Scientist: How does an antibody cover exposed greasy side chains while satisfying the charges scattered among them? That is the problem posed by this site on a Staphylococcus PBS lyase HEAT-like repeat protein.

The target is: MEIKEVTQTPNPNTMKIVLQLSGDDFKPNTYSKVKDDQPDYINEILKIDGIASIFQAMNFISVDKKSDVVWDDLLPKVTDTLNEI

The starting antibody Fv is: VH: EVKLLESGGGLVQPGGSLKLSCAASGFTFSKYLMNWVRQAPGKGLEWIGEIDSDGSVINYTPSLKDKFIISRDNAKNTLYLQMIKVRSEDTALYYCVRSGKGLFELDSWGQGTLVTVSA VL: QAVVTQESALTTSPGETVTLTCRSSTGAITEYDPVNWVQEKPDHLFTGLIGGISNRFPGVPARFSGSLIGDKAALTITGAQTEDEAIYFCALFYDRFSVFGGGTKLTVL

Structure prediction before any mutation:
């Protein structure tokens, strides 16, 4: 899965990741738990220890971490997961 | 033609509550994200929040999260803003705004309804 | 909290080209950062102009265009007219919420 941009947001617990998504504009979604009826990339990110939730809209996702973890090690795990899909 | 008509504004005492309405016409309301925006006297614009087409996702400006509840009734083509425990700084014109189908498009604006919070 | 910064006021003349800018406190605005431009006329009449950086809404005159200039978003009015005298707001969409700039008062003399 191609990552177009990774940027900080005004919330230090949230990173914005712009993706190469195909198809029409997407309805916004919030994901907090692994479920069978969700996109595989969403579930694979949610399995990473330290991830709290994902908001998805348009061509991007906002990845929320738990407040007691830091992005230094966590962000590469998220981007590596996306790159493997 | 897209039309958005806000109502329910008026005078309210501090600590009170008020529910604003926006009647939508000229488009398939149930297919569009909707927004509330306000402008206090002599001030710029403040985005309050958005609600998705079926009401399942609602986002707010973080500092306003506990002050407002956005909802919609697609059967009535109506957007709502519930104001909770209002304060004098909530005095403003309140605007109903439609999101277009492209990337971040605040494309249609209502004329606003005035809320005055007076002790 | 994110701050969106615009010029407080600009003056132009009919027929001239004027450019208004919009800057984010969080960093550069790129082609992946959606930007909205809105016009306010008296009394509190708001008209959407542009979304998504450069997408002009139906009915908006072609003299209005959106672009990126360096690390800022820009609204350009090519051949300004007297009716373009107004306040112009930009808005940035962050992770899940929007922030308006302070607005630019454009005077056309």
């Amino acid at each position: 899965m191609e990552i177009k941009e990774v940027t900080q947001t005004p919330n230090p617990n949230t990173m914005k990741i712009v993706l190469q998504l195909s198809g029409d504009d997407f309805k916004p979604n919030t994901y907090s738990k692994v479920k069978d009826d969700q996109p595989d990339y969403i579930n694979e990110i949610l399995k990473i220890d330290g991830i709290a939730s994902i908001f998805q809209a348009m061509n991007f996702i906002s990845v929320d971490k738990k407040s007691d973890v830091v992005w230094d090690d966590l962000l590469p795990k998220v981007t590596d997961t996306l790159n493997e899909i | 033609e897209v039309k958005l008509l806000e109502s329910g504004g008026g005078l309210v005492q501090p600590g009170g509550s008020l529910k604003l309405s926006c009647a939508a016409s000229g488009f398939t309301f149930s297919k569009y994200l909707m927004n509330w925006v306000r402008q206090a006297p002599g001030k710029g614009l403040e985005w309050i929040g958005e609600i998705d087409s079926d009401g399942s996702v609602i986002n707010y400006t973080p500092s306003l999260k506990d002050k407002f509840i956005i909802s919609r009734d697609n059967a009535k083509n109506t957007l709502y803003l519930q104001m909770i425990k209002v304060r004098s700084e909530d005095t403003a014109l309140y605007y109903c705004v439609r999101s277009g189908k492209g990337l971040f498009e605040l494309d249609s604006w209502g004329q606003g309804t005035l809320v005055t919070v007076s002790a | 909290q994110a701050v969106v910064t615009q010029e407080s006021a600009l003056t132009t003349s009919p027929g001239e080209t004027v450019t208004l800018t919009c800057r984010s406190s969080t960093g550069a605005i790129t082609e992946y950062d959606p930007v909205n431009w809105v016009q306010e006329k008296p009394d509190h009449l708001f008209t959407g102009l542009i979304g998504g950086i450069s997408n002009r809404f139906p009915g908006v005159p072609a003299r209005f265009s959106g672009s990126l200039i360096g690390d800022k978003a820009a609204l350009t009015i090519t051949g300004a007219q007297t009716e373009d005298e107004a306040i112009y707001f930009c808005a940035l969409f962050y992770d899940r919420f929007s922030v308006f700039g302070g607005g630019t008062k454009l005077t056309v003399l």

Colleague: Every structure and binding effect we discuss is computed, not measured. Binder residues are labelled heavy or light and numbered sequentially along each chain.

Scientist: Take heavy D52N, V57W and L103P. Heavy D52 forms a salt bridge with target K27 and, like heavy V57, touches target P28; heavy L103 touches target M58. Would the complex be more or less stable?

Colleague: Less stable, by prediction. The tryptophan adds target F55 and the proline keeps target M58, but the asparagine has no steady contact, and heavy S56 loses its hydrogen bond to target K27. Lost polar contacts may outweigh the added packing.

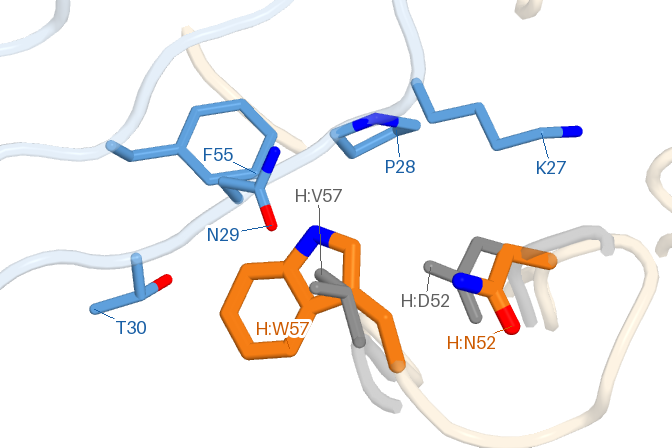
Heavy V57W and D52N near target K27, P28 and F55, with old side chains gray, new ones orange and target residues blue. Each close-up shows one of several predicted models, with close polar atoms joined by dashes; only those that persist from model to model count as bonds in the text.

Scientist: Light T30 hydrogen-bonds to target E5, light F93 touches target M58 and F60, and light R96 lies against target F55 while pairing with target D64. Does a light T30A, F93M and R96L variant outperform the start?

Colleague: No, it is predicted to underperform badly. It has no reliable placement on the target, so the cause is unclear.

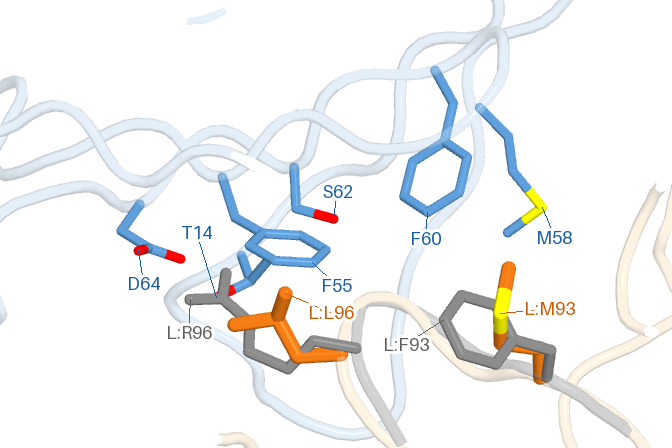
Light R96L and F93M, overlaid on the earlier pose, near target F55, M58, F60 and D64.

Scientist: Is binding enhanced by heavy S53G with light D95T? The serine has no steady contact; the aspartate touches target T9 and T14 and makes a backbone hydrogen bond with target S62.

Colleague: No, predicted binding is greatly diminished, with no dependable pose. Branched threonine might distort its loop, or glycine loosen its own.

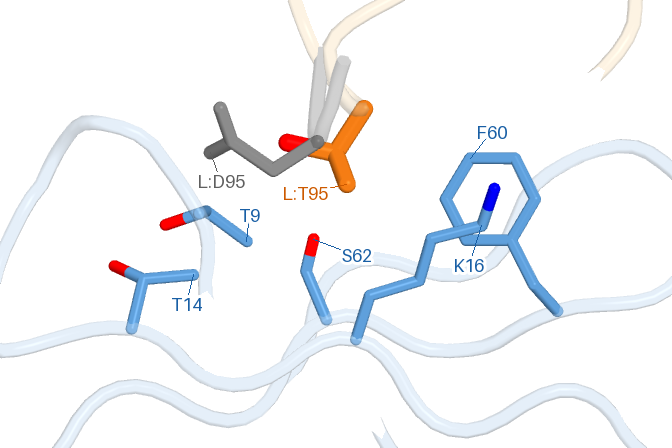
Light D95T near target T9, T14 and S62.

Scientist: Light Y94 rests on target P10, and light R96 engages target F55 and D64. Would light Y94L and R96G make the complex more or less stable?

Colleague: Far less stable in the prediction, and its geometry is uncertain. Losing the salt bridge is a plausible cause.

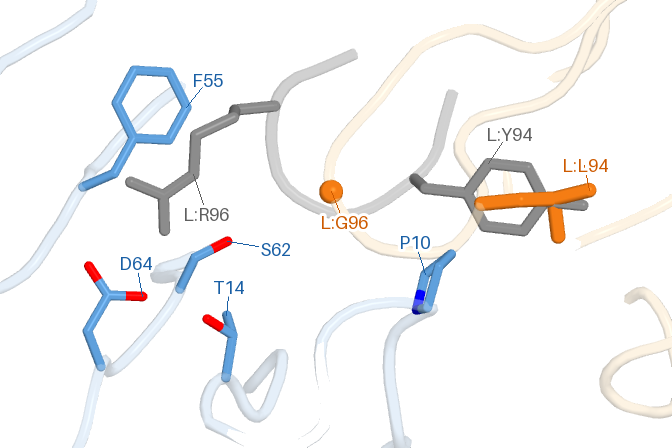
Light R96G and Y94L, overlaid on the earlier pose, near target P10, F55 and D64.

Scientist: Does light R96N alone, replacing that same arginine, outperform the start?

Colleague: No, it is expected to bind far worse, again without a clear pose. This isolates the arginine: asparagine probably lacks the reach for target F55 and the charge for target D64.

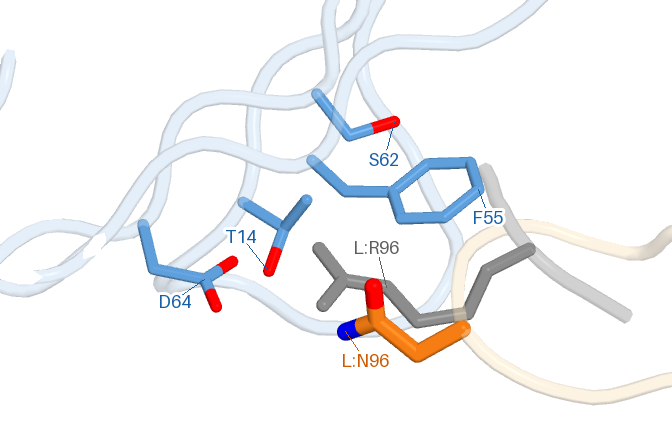
Light R96N near target F55 and D64.

Scientist: Is binding enhanced by heavy K101R, heavy L106F and light Y32N? The lysine grazes target D25, the leucine has no steady contact, and the tyrosine covers target K4, E5 and V18.

Colleague: Yes, predicted binding is enhanced, and this becomes the working design. The asparagine hydrogen-bonds to target E5 and keeps target V18, the arginine grazes target F26, and heavy F106 makes no steady contact. Heavy F104 replaces light F93 against target M58, and light D33 no longer sits near the like-charged target E5. Better polar matching may help, though no mutation is isolated.

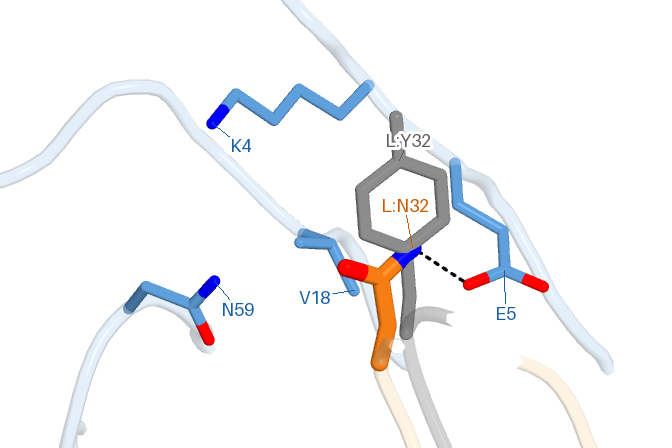
Light Y32N near target K4, E5 and V18.

Scientist: Would heavy D52A, V57F and L103F leave the complex more or less stable? The aspartate pairs with target K27, it and the valine touch target P28, and the leucine now meets target F26 and M58.

Colleague: Far less stable, as modelled. Heavy F57 spreads over target P28, N29, T30 and F55, and heavy F103 over target P28, A57 and M58. But the alanine has no steady contact, and heavy S56 releases target K27. Again, extra packing seems a poor trade for those polar bonds.

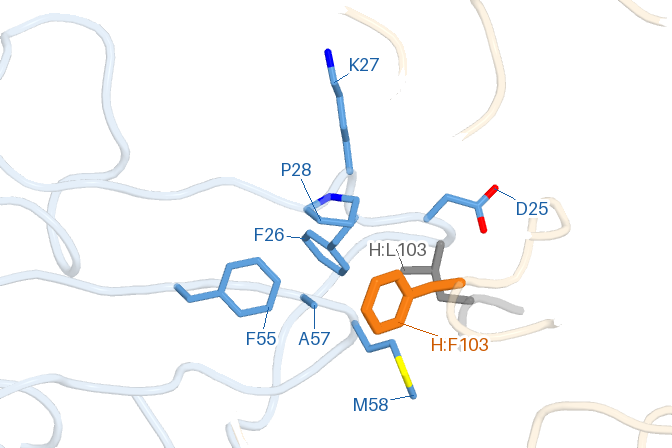
Heavy L103F near target P28, A57 and M58.

Scientist: Heavy N59 brushes target F55, light N32 engages target E5 and V18, and light F93 touches target F60. Does heavy N59T with light N32I and F93L outperform the working design?

Colleague: No, it is predicted to fall far short, with no trustworthy placement. Isoleucine's side chain cannot hydrogen-bond to target E5, which may contribute.

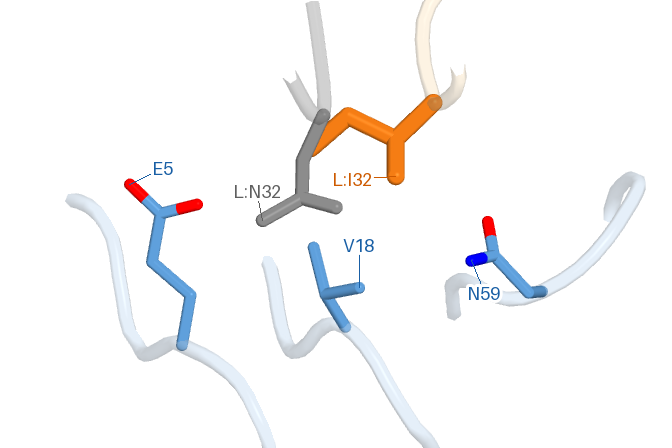
Light N32I near target E5 and V18.

Scientist: Is binding enhanced by light Y94V, where the tyrosine rests on target P10?

Colleague: Yes, computed binding is enhanced, and the mutation is kept. Valine still touches target P10, light T26 replaces light A2 there, and heavy L33 and light F93 reach target F26, although heavy S56 and F104 lose contacts. A smaller side chain may let the loops settle differently.

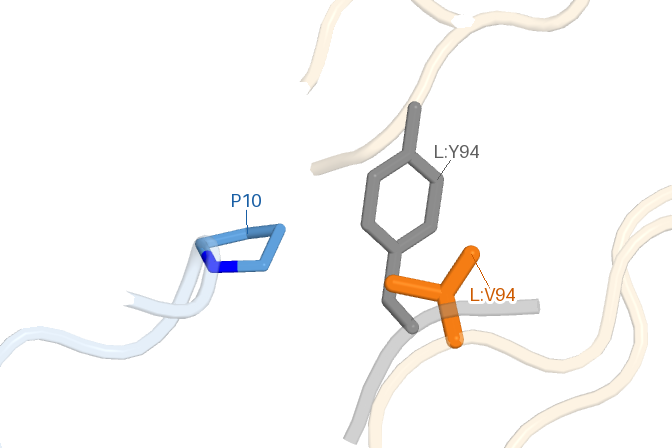
Light Y94V beside target P10.

Scientist: Light D33 forms a salt bridge with target K16, and light D95 hydrogen-bonds to target S62. With light D33E and D95H, is the complex more or less stable?

Colleague: Much less stable, by prediction, and no convincing pose emerges. These polar contacts may need aspartate's short reach, but either mutation could be responsible.

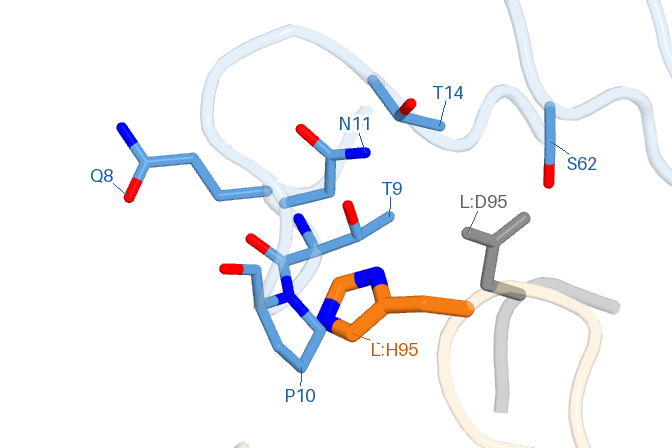
Light D95H, overlaid on the earlier pose, near target T9, T14 and S62.

Scientist: Heavy R101 now pairs with target D25, while light R96 holds target F55 and D64. Does heavy R101L with light R96S outperform the working design?

Colleague: No, it underperforms severely in the prediction, and its placement is unresolved. Losing light R96 could suffice, judging by the asparagine trial.

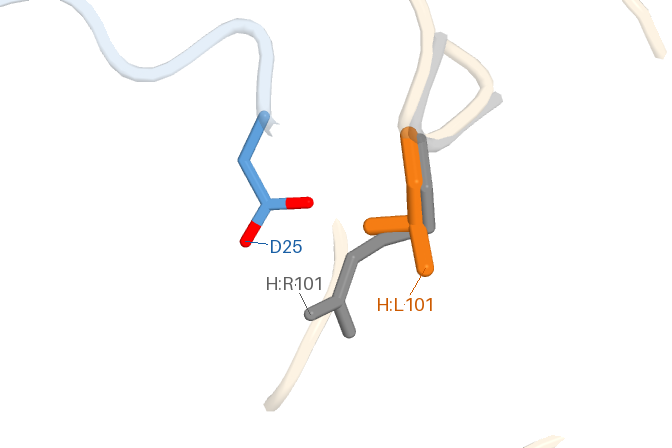
Heavy R101L, overlaid on the earlier pose, near target D25.

Scientist: Do heavy L33S and G100L enhance binding? The leucine touches target F26 and P28; the glycine has no steady contact.

Colleague: Yes, predicted binding is enhanced, and both carry forward. Neither new residue steadily touches the target, so the effect looks indirect. Heavy S56 regains target K27, heavy R101 lies against target F26 as light F93 leaves it, and heavy L103 trades target M58 for P28.

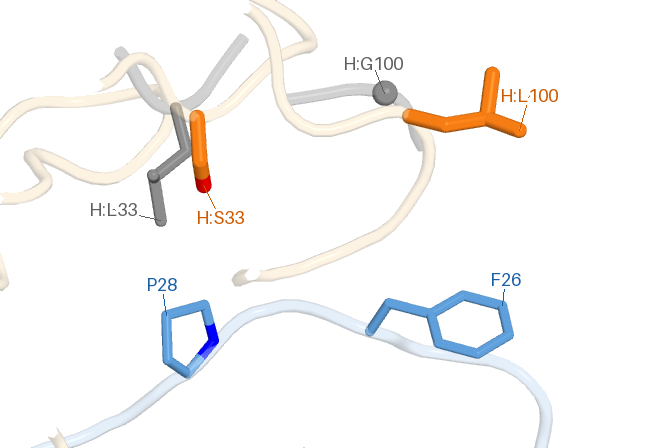
Heavy L33S and G100L near target F26 and P28.

Scientist: Light P34 sits against target M58. Would light P34V make the complex more or less stable?

Colleague: Far less stable, as computed. Valine keeps that contact, but light N32 loses a backbone hydrogen bond with target K16, and light F93 loses target F55. Proline's rigidity probably positions its neighbours.

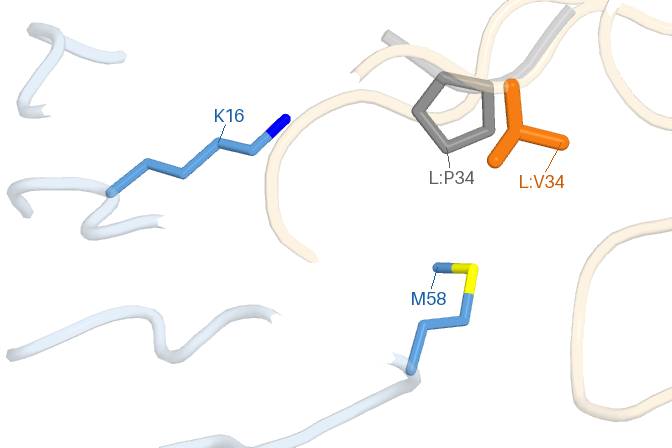
Light P34V near target K16 and M58.

Scientist: Does light T30S with F93M outperform the working design? The threonine now only skims target E5; the phenylalanine touches target F55, M58 and F60.

Colleague: No, it is expected to underperform. Serine still skims target E5, but methionine keeps only target M58 and F60, and light N32 loses its bond with target K16. An aromatic ring may fill this patch better.

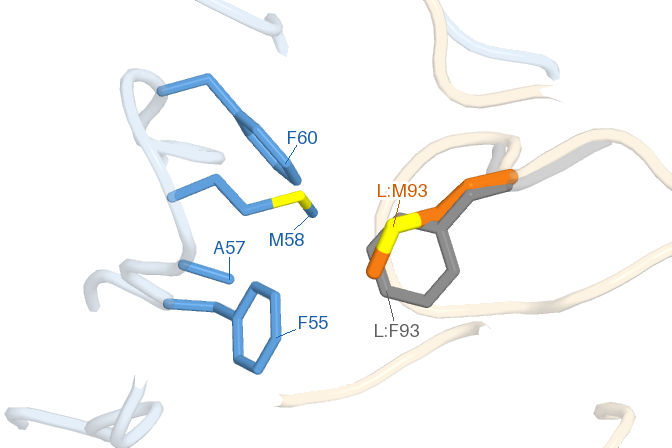
Light F93M near target F55, M58 and F60.

Scientist: Is binding enhanced by heavy G102D and L103Y? The glycine grazes target F26, and the leucine touches target P28 and F55.

Colleague: No, modelled binding is diminished. Aspartate lies against target F26, and tyrosine keeps the leucine's partners. The contacts don't explain the loss, though a charge beside a greasy ring may be costly.

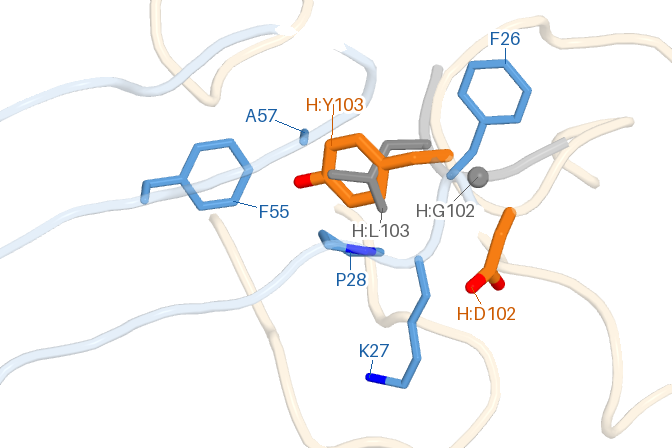
Heavy L103Y and G102D near target F26, P28 and F55.

Scientist: Which design is best overall?

Colleague: The one carrying heavy L33S, G100L, K101R and L106F with light Y32N and Y94V. It is predicted to bind far better than the start, with a confidently modelled interface.

Its sequence is: VH: EVKLLESGGGLVQPGGSLKLSCAASGFTFSKYSMNWVRQAPGKGLEWIGEIDSDGSVINYTPSLKDKFIISRDNAKNTLYLQMIKVRSEDTALYYCVRSLRGLFEFDSWGQGTLVTVSA VL: QAVVTQESALTTSPGETVTLTCRSSTGAITENDPVNWVQEKPDHLFTGLIGGISNRFPGVPARFSGSLIGDKAALTITGAQTEDEAIYFCALFVDRFSVFGGGTKLTVL

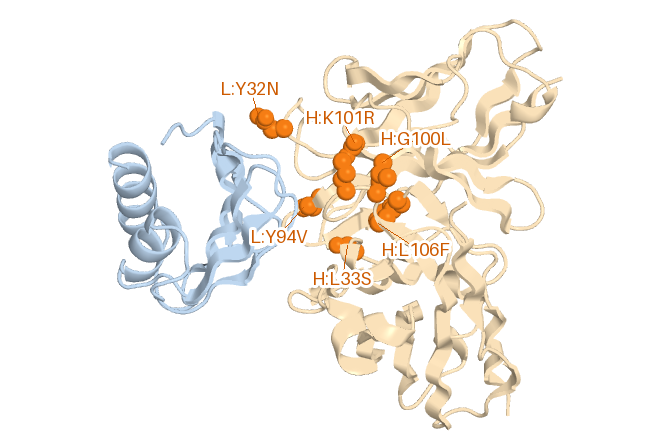
The final complex, with the target pale blue, the binder pale orange and side chains that differ from the start as orange spheres.

Scientist: So what does this target want from a binder?

Colleague: The predictions favor matched charges around a hydrophobic centre. Light R96 pairs with target D64, light D33 with target K16, and heavy D52 and D54 with target K27. Short polar side chains, light N32 and D95, hydrogen-bond to target E5 and S62. Aromatic light F93 covers target F55, M58 and F60, aliphatic heavy V57 and L103 meet target P28, and heavy R101 rests on target F26.

Single mutations give the clearest support to a long, positive side chain at light 96, proline at light 34 and compact valine at light 94. Combined trials argue more tentatively against replacing light F93 or D95, or trading the heavy D52 salt bridge for bulkier aromatic packing.